# Fitting a nanobody to a sheet of mixed chemistry

The site on this DUF3630 family protein, from an unclassified Okeania, mixes hydrophobic side chains with charged ones across its strands, beside an aromatic loop. A binder must cover the greasy surface without stripping water from charges it cannot pair.

Target sequence: MTQQQIATSPGLLEQLQELLQHPDFGFDVEIEQLTGATIYTFDTERSNFDLILESQSAILMQYYFIPSPDGEIDYWDVEFKKAHQIESVQKFLDLIK

Starting nanobody sequence: QVQLQESGGGSVQAGGSLTLSCAASGYGAVILIMGWFRQAPGKENEGVAAIRIRGGSTTYADSVKGRFTISRDNAKDTVYLRMNSLKPEDTAIYYCASLALLLDTGTPRNYWGQGTQVTVSS

The two are predicted to dock like this:
């Protein structure tokens, strides 16, 4: 069982939350029932994203492919998904371009 | 860590219906995707259906499209697989599976249930 915690700077989560209230992003926000994490869900033209905020963790899950009616992309293959530790607002902005 | 509990398997005549359910519980993890795989005797695992927990997007194997429906109960972290128009080739052990993000390591992990038998008689 891995015990390593991903930490963020003390002001980062506040800064991300302020940015994420901006209406241009079109975020869907939900509290995850199992953990109480706040999850911001959004898409760009190239990727699907879930930004997961819990305690001092800010992790951006990026789905590499957009699902299609043909079913060619399997959400299940973890090797096509990336988890990014978000240590700064700039890193977040760079990843979602 | 995530634990998955399947239920609802059994035997049915061809043309019949069954509904499987999978309840997820866990500590320190965010569940991102849940779904079902199956393994028939002598065959490799086959993905059957999956649902993205956020947004509700679904995907299905071609062999079950139009007959099976995956759905989610938001209040319980439970997913269901409604299987209609069952055929003998649907006979398999069905496994619930999930992709979750472990918050303490920031890494995604797959989790599997114990499996439930579905048998379809001709």
């Amino acid at each position: 069982m891995t015990q390593q915690q991903i930490a963020t700077s003390p002001g980062l989560l506040e800064q991300l939350q302020e940015l994420l209230q901006h209406p241009d992003f079109g975020f869907d926000v939900e509290i995850e029932q199992l953990t109480g994490a706040t999850i911001y869900t959004f898409d760009t033209e190239r990727s699907n994203f879930d930004l997961i905020l819990e305690s001092q963790s800010a992790i951006l899950m990026q789905y590499y492919f957009i699902p299609s009616p043909d079913g060619e992309i399997d959400y299940w293959d973890v090797e096509f998904k990336k988890a990014h530790q978000i240590e700064s607002v700039q890193k977040f902005l760079d990843l979602i371009k | 860590q995530v634990q998955l509990q399947e239920s609802g398997g059994g035997s049915v005549q061809a043309g019949g219906s069954l509904t499987l359910s999978c309840a997820a519980s866990g500590y320190g993890a965010v569940i991102l995707i849940m779904g079902w795989f199956r393994q028939a005797p002598g065959k490799e695992n086959e993905g059957v259906a999956a649902i993205r927990i956020r947004g509700g997007s679904t995907t299905y194997a071609d062999s079950v499209k139009g007959r099976f429906t995956i759905s989610r109960d938001n209040a319980k972290d439970t997913v269901y697989l409604r299987m209609n128009s069952l055929k003998p080739e649907d006979t398999a052990i069905y496994y619930c599976a999930s992709l979750a993000l472990l918050l303490d390591t920031g890494t995604p992990r797959n989790y599997w249930g114990q499996g439930t038998q579905v048998t379809v008689s001709s």

All structures and binding effects here are computed, not measured. Residues are numbered sequentially along each chain, not by an antibody scheme. Each candidate makes swaps in the incumbent, the best binder so far, and these carry forward only if it takes over.

## CDR1 and its surroundings

Does I33→L make this binder stickier to the target? No, it is predicted to be about equally sticky. Binder I33 rests against target Y63 and W76. Leucine, similar in size and greasiness, keeps both and adds target F65 without a clear gain. The starting design stays.

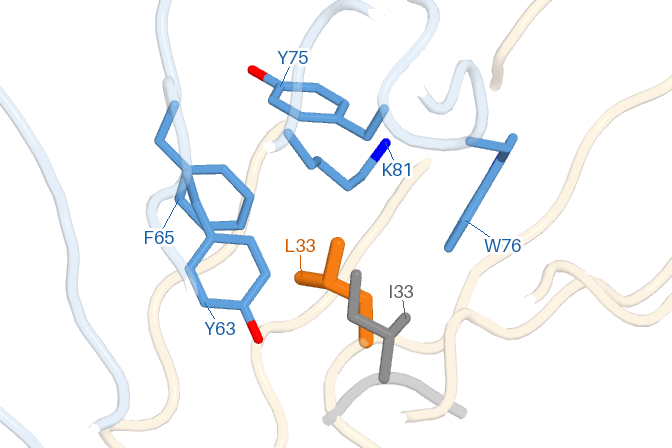
I33→L near target Y63, F65 and W76, with the old side chain gray, the new one orange and target residues blue. In every panel, a dashed line is a polar contact in that particular model; only those that persist from model to model count as bonds in the text.

Should L32→R bind worse than the incumbent? Yes, worse binding is predicted. Binder L32 lies against target M61, and with arginine the complex has no reliable pose. A long, charged side chain plausibly suits this nonpolar contact poorly.

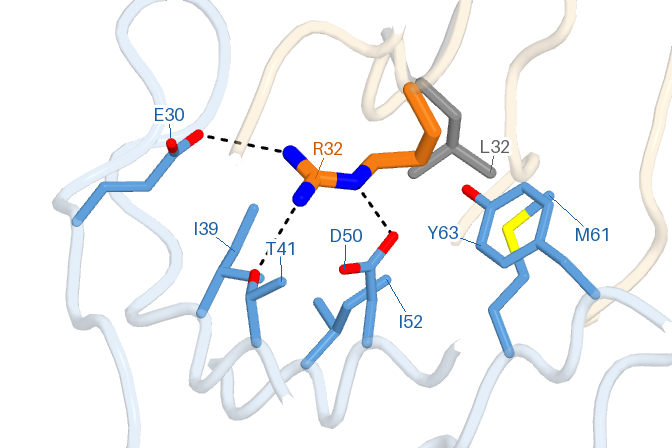
L32→R near target D50, I52, M61 and Y63.

If the binder carried I33→Q + S57→G + G106→S, would binding get stronger? No, it is expected to weaken. Binder I33 meets target Y63 and W76, S57 has no steady partner, and G106 grazes target I59 and A83. The candidate cannot be placed confidently. Polar glutamine may fit the aromatic patch badly, but no swap is isolated.

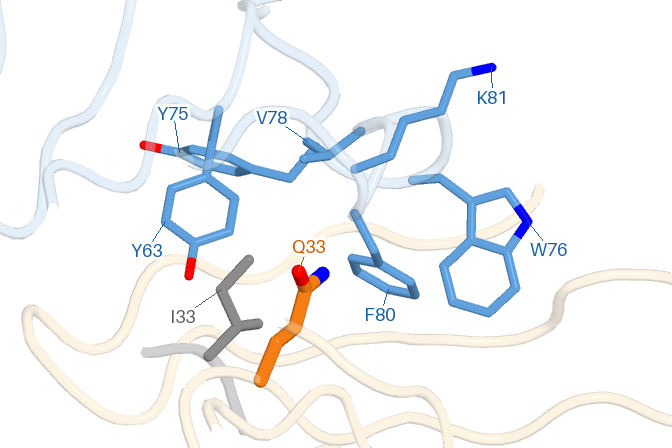
I33→Q beside target Y63, Y75 and W76.

Is A29→V + L32→Y harmful or helpful to the complex? Harmful, by prediction. Binder A29 has no consistent contact, whereas L32 covers target M61. No trustworthy pose emerges, so crowding by the larger tyrosine ring is only a possibility.

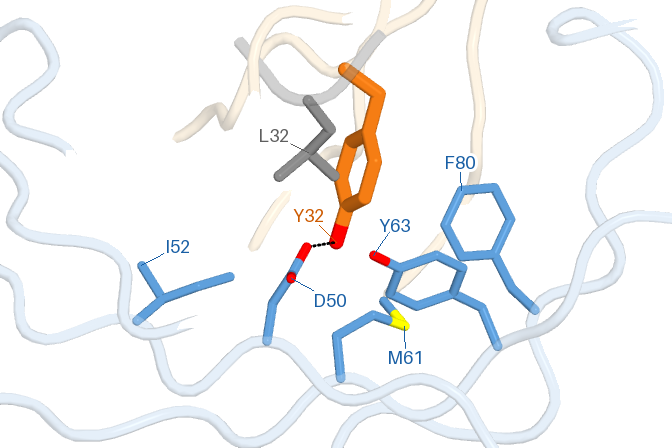
L32→Y near target I52, M61 and Y63.

## CDR3 along the strands

Is L103→S worth synthesizing for tighter binding? No, it is predicted to bind worse. Binder L103 leans on target E54, whose side chain offers carbon surface as well as charge. Serine may be too short to cover it, though the new arrangement is uncertain.

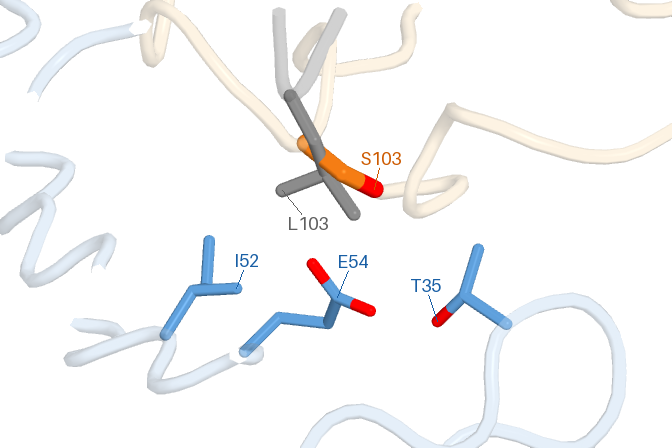
L103→S laid onto the incumbent's pose, near target T35, I52 and E54.

Does G28→D + L103→E + G106→T bind more tightly than the incumbent? No, less tightly in the model. Binder G28 has no steady partner and G106 only brushes the target, while L103→E would put an acid beside target E54. Repulsion is plausible, but the combined swaps and an unsettled pose leave the cause open.

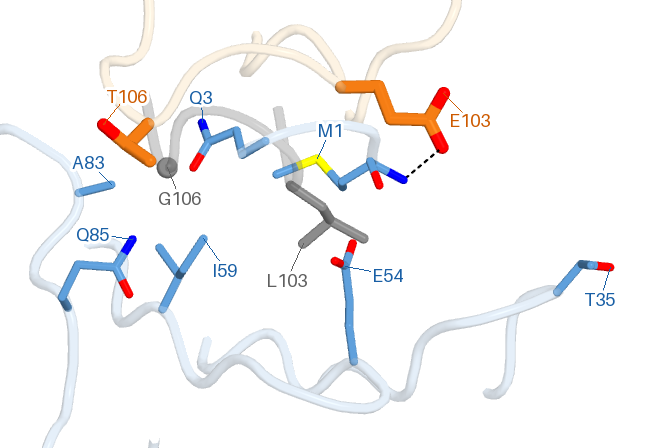
G106→T and L103→E with target E54, I59 and A83.

Does L103→H + P108→R make the binder stickier? No, it is computed to be less sticky. Binder L103 and P108 sit against target E54 and A83 respectively. Both become more polar, and no dependable pose results. Either swap could be responsible.

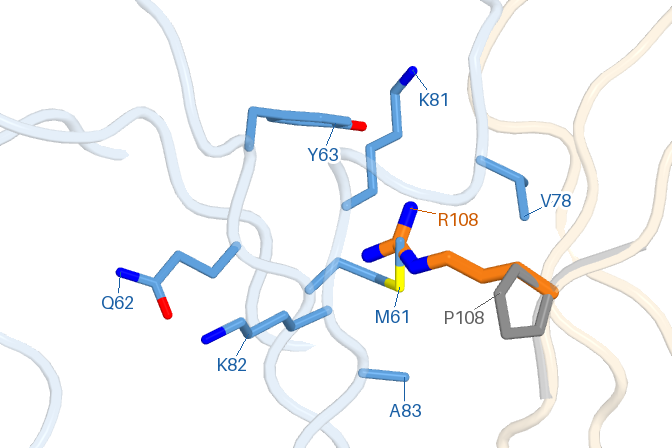
P108→R laid onto the incumbent's pose, near target M61, K81 and A83.

## CDR1 between sheet and loop

Should V30→A bind worse than the incumbent? Yes, the prediction is worse. Binder V30 touches target I39, pairing two branched hydrophobic side chains. Alanine probably lacks the reach, although its placement is unresolved.

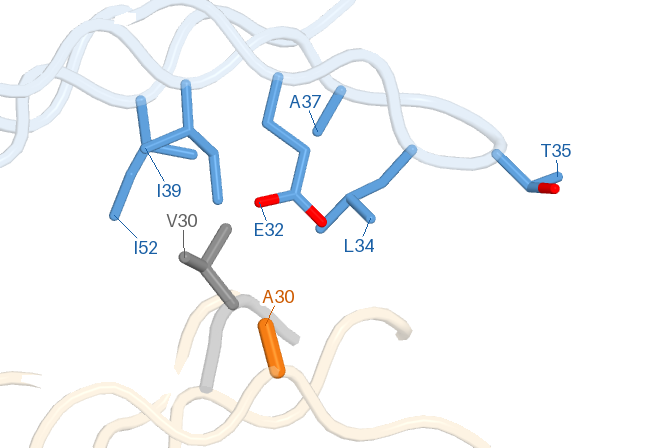
V30→A near target L34, A37 and I39.

If the binder carried I33→F, would binding strengthen? No, it is expected to stay about the same. Phenylalanine keeps target Y63 and trades W76 for Y75, while binder N110 gains a hydrogen bond to the target W76 backbone. Position 33 seems to accept several hydrophobic shapes. The starting design remains the incumbent.

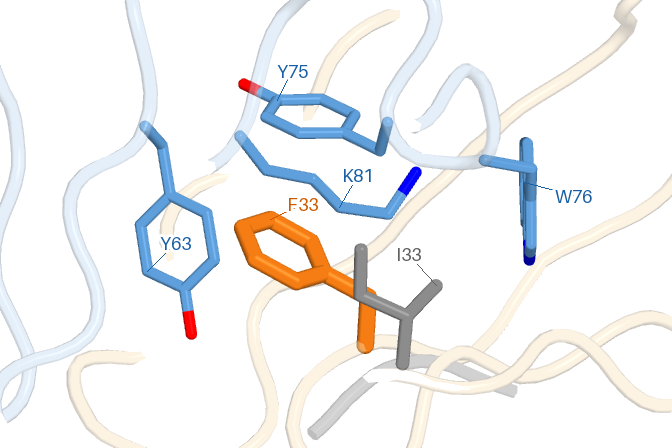
I33→F among target Y63, Y75 and W76.

## The rim of the interface

Is N110→D harmful or helpful? Helpful, the computation says, and this candidate becomes the incumbent. Binder N110 only skims target W76 and V78, whereas aspartate forms a salt bridge with target K81. Adding a complementary charge with little change in size probably explains the gain. Binder S57 also picks up a hydrogen bond to target Y75.

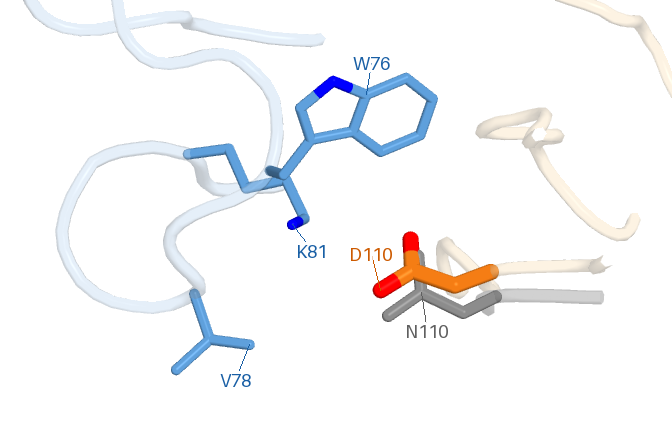
N110→D with target W76, V78 and K81.

Is A29→L + G55→A + D110→N worth making for tighter binding? Probably not, as predicted binding looks unchanged. Binder positions 29 and 55 have at most glancing contacts before and after, and N110 gives up the bridge to target K81. The pose shifts: binder R54 loses its bridge to target E30, while V30 gains target L34, and I33 and A50 gain target F65. New packing may offset the losses. The incumbent keeps D110.

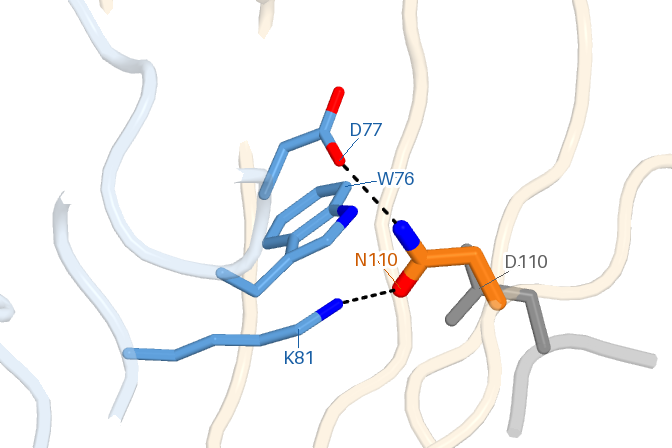
D110→N near target W76, D77 and K81.

Does A29→V bind more tightly than the incumbent? Yes, more tightly by prediction, and it carries forward. Binder A29 grazes target E32 and T35, and valine has no steady partner, so the contacts do not explain the gain. The result casts suspicion on tyrosine in the earlier A29→V + L32→Y pair, although the background differs.

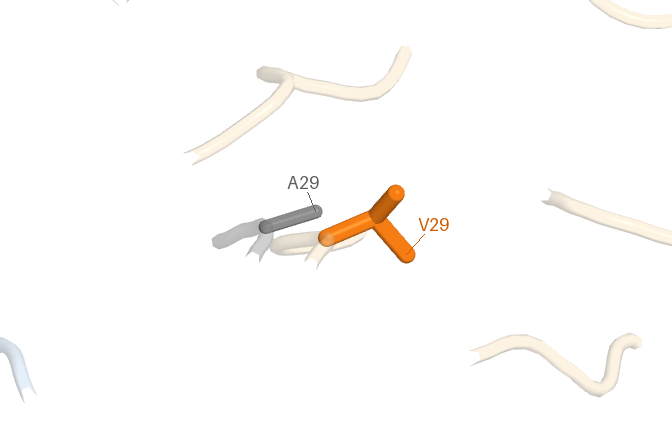
A29→V, with no target residue close enough to draw.

## The middle of the sheet and the aromatic loop

Does V30→I + R52→K make the binder stickier? Yes, it is modelled as stickier, and both swaps are kept. Binder I30 retains target I39. Binder R52 hydrogen bonds to the backbone of target F42 and F49 and pairs with D43 and D50. Lysine keeps the D50 bridge, hydrogen bonds to target N48 and lies against Y63 and Y75, while binder A50 gains target W76. Lysine's slim chain may suit these rings, but neither swap is tested alone.

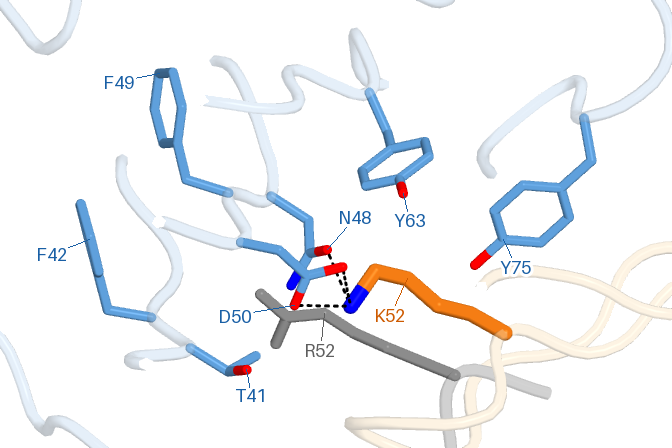
R52→K among target N48, D50, Y63 and Y75.

Should A97→R bind worse than the incumbent? No, it should be about the same, according to the model. Both side chains rest on target W76, and binder T59 gains target I73. There seems to be room for arginine but no reward for its charge, so A97 stays.

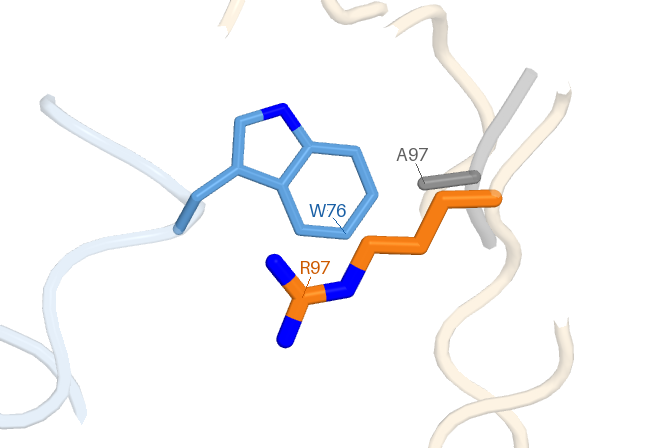
A97→R beside target W76.

If the binder carried L32→Q, would binding get stronger? No, it is predicted to weaken. Glutamine exchanges leucine's contact with target M61 for hydrogen bonds to target D50 and Y63, and binder P108 also loses M61. The new bonds probably fail to repay the lost hydrophobic contact and the cost of shedding water. A preference for nonpolar leucine also fits the arginine and tyrosine results.

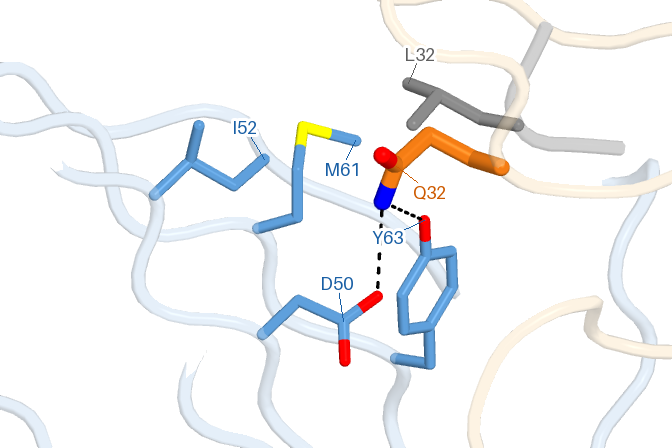
L32→Q with target D50, M61 and Y63.

Is S57→T + T59→Y + P108→T harmful or helpful? Neither, as the computed effect is roughly neutral. Binder T57 preserves the hydrogen bond to target Y75, position 59 moves from target Y75 to I73 and D74, and T108 keeps target M61 but loses A83. These look like even trades, and none is adopted.

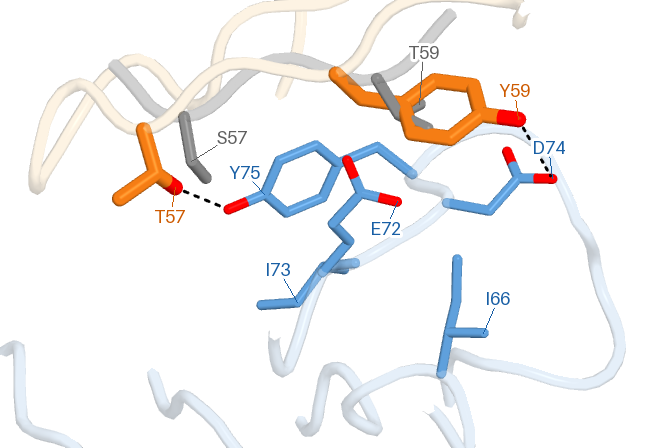
T59→Y and S57→T near target I73, D74 and Y75.

Is S57→G + L99→A + P108→E worth synthesizing for tighter binding? Yes, likely so: predicted binding improves, and it becomes the incumbent. Binder G57 still hydrogen bonds to target Y75, using its backbone. Binder L99 lies against target K81, which alanine hardly reaches. Binder E108 gives up target A83, keeps M61, hydrogen bonds to Y63 and forms a salt bridge with K81. The smaller A99 may make room for glutamate, but the credit belongs to the set.

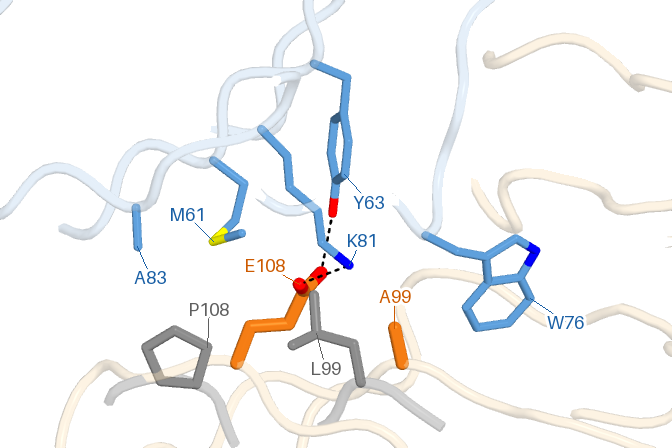
P108→E and L99→A with target M61, Y63 and K81.

## The acidic side of the sheet

Does G55→I bind more tightly than the incumbent? No, it is predicted to bind far less tightly. Binder G55 just brushes target T41, whereas isoleucine presses against acidic target D28 and E30. Binder K52 loses packing with target N48 and Y63, and R54 with target T41. A branched side chain may distort CDR2, where the smaller alanine seems tolerated in an earlier combination.

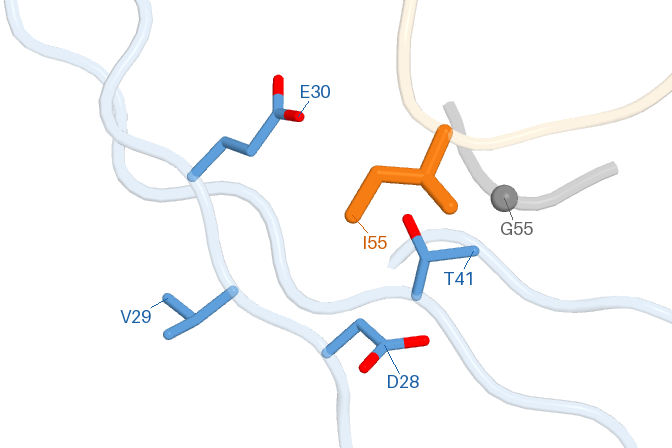
G55→I near target D28, E30 and T41.

Does L103→I make the binder stickier? No, it is expected to be about equally sticky. Isoleucine keeps target E54 but loses T35. Binder I30 loses target E32 and T35, R54 switches its bridge from target E30 to E32, and K65 gains one with target D70. The changes appear to balance, and L103 stays.

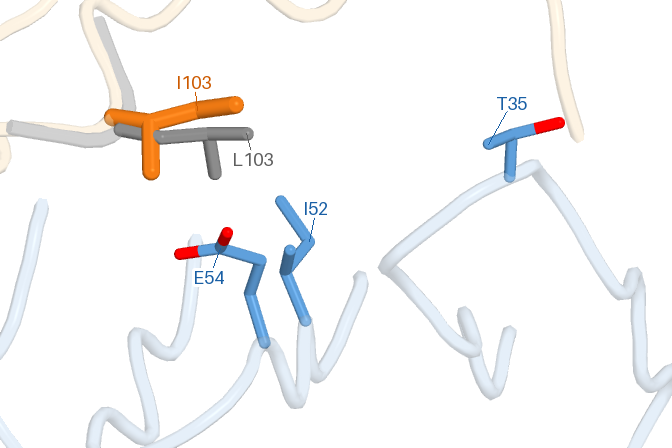
L103→I near target T35, I52 and E54.

## The whole interface

The best design carries A29→V + V30→I + R52→K + S57→G + L99→A + P108→E + N110→D. It is predicted to bind far better than the start, with moderate confidence in the modelled interface.

Final sequence: QVQLQESGGGSVQAGGSLTLSCAASGYGVIILIMGWFRQAPGKENEGVAAIKIRGGGTTYADSVKGRFTISRDNAKDTVYLRMNSLKPEDTAIYYCASAALLLDTGTERDYWGQGTQVTVSS

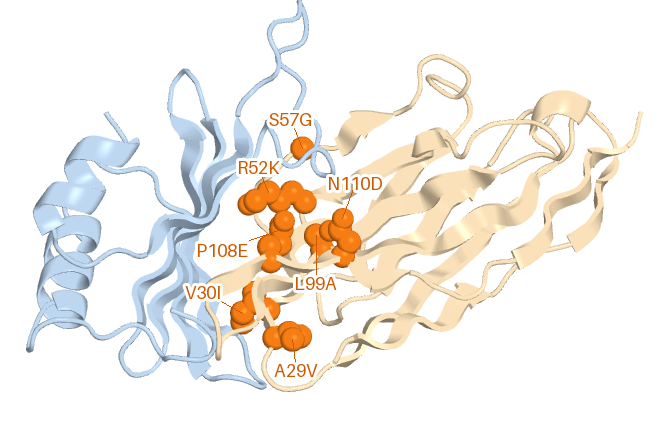
The final complex, with the target pale blue, the binder pale orange and side chains that differ from the start as orange spheres.

The predictions favor a hydrophobic center: leucine at binder 32 against target M61, a branched side chain at 30 against target I39, a hydrophobic one at 33 among the target's aromatic rings, and leucine or isoleucine at 103 beside target E54. Binder L101 covers target I52 and I59, while F37, A50 and A97 surround target W76, though of these only A97 is varied.

Around that center, they favor matched charges. Acids at binder 110 and 108 pair with target K81, with the cleaner evidence for D110, and binder K52 and R54 meet target D50 and E30. Valine at binder 29 is also favored, for no evident reason. The predictions argue against polar replacements at binder 32 and 103, and probably 33, against shrinking position 30, and most strongly against a bulky side chain like isoleucine at 55.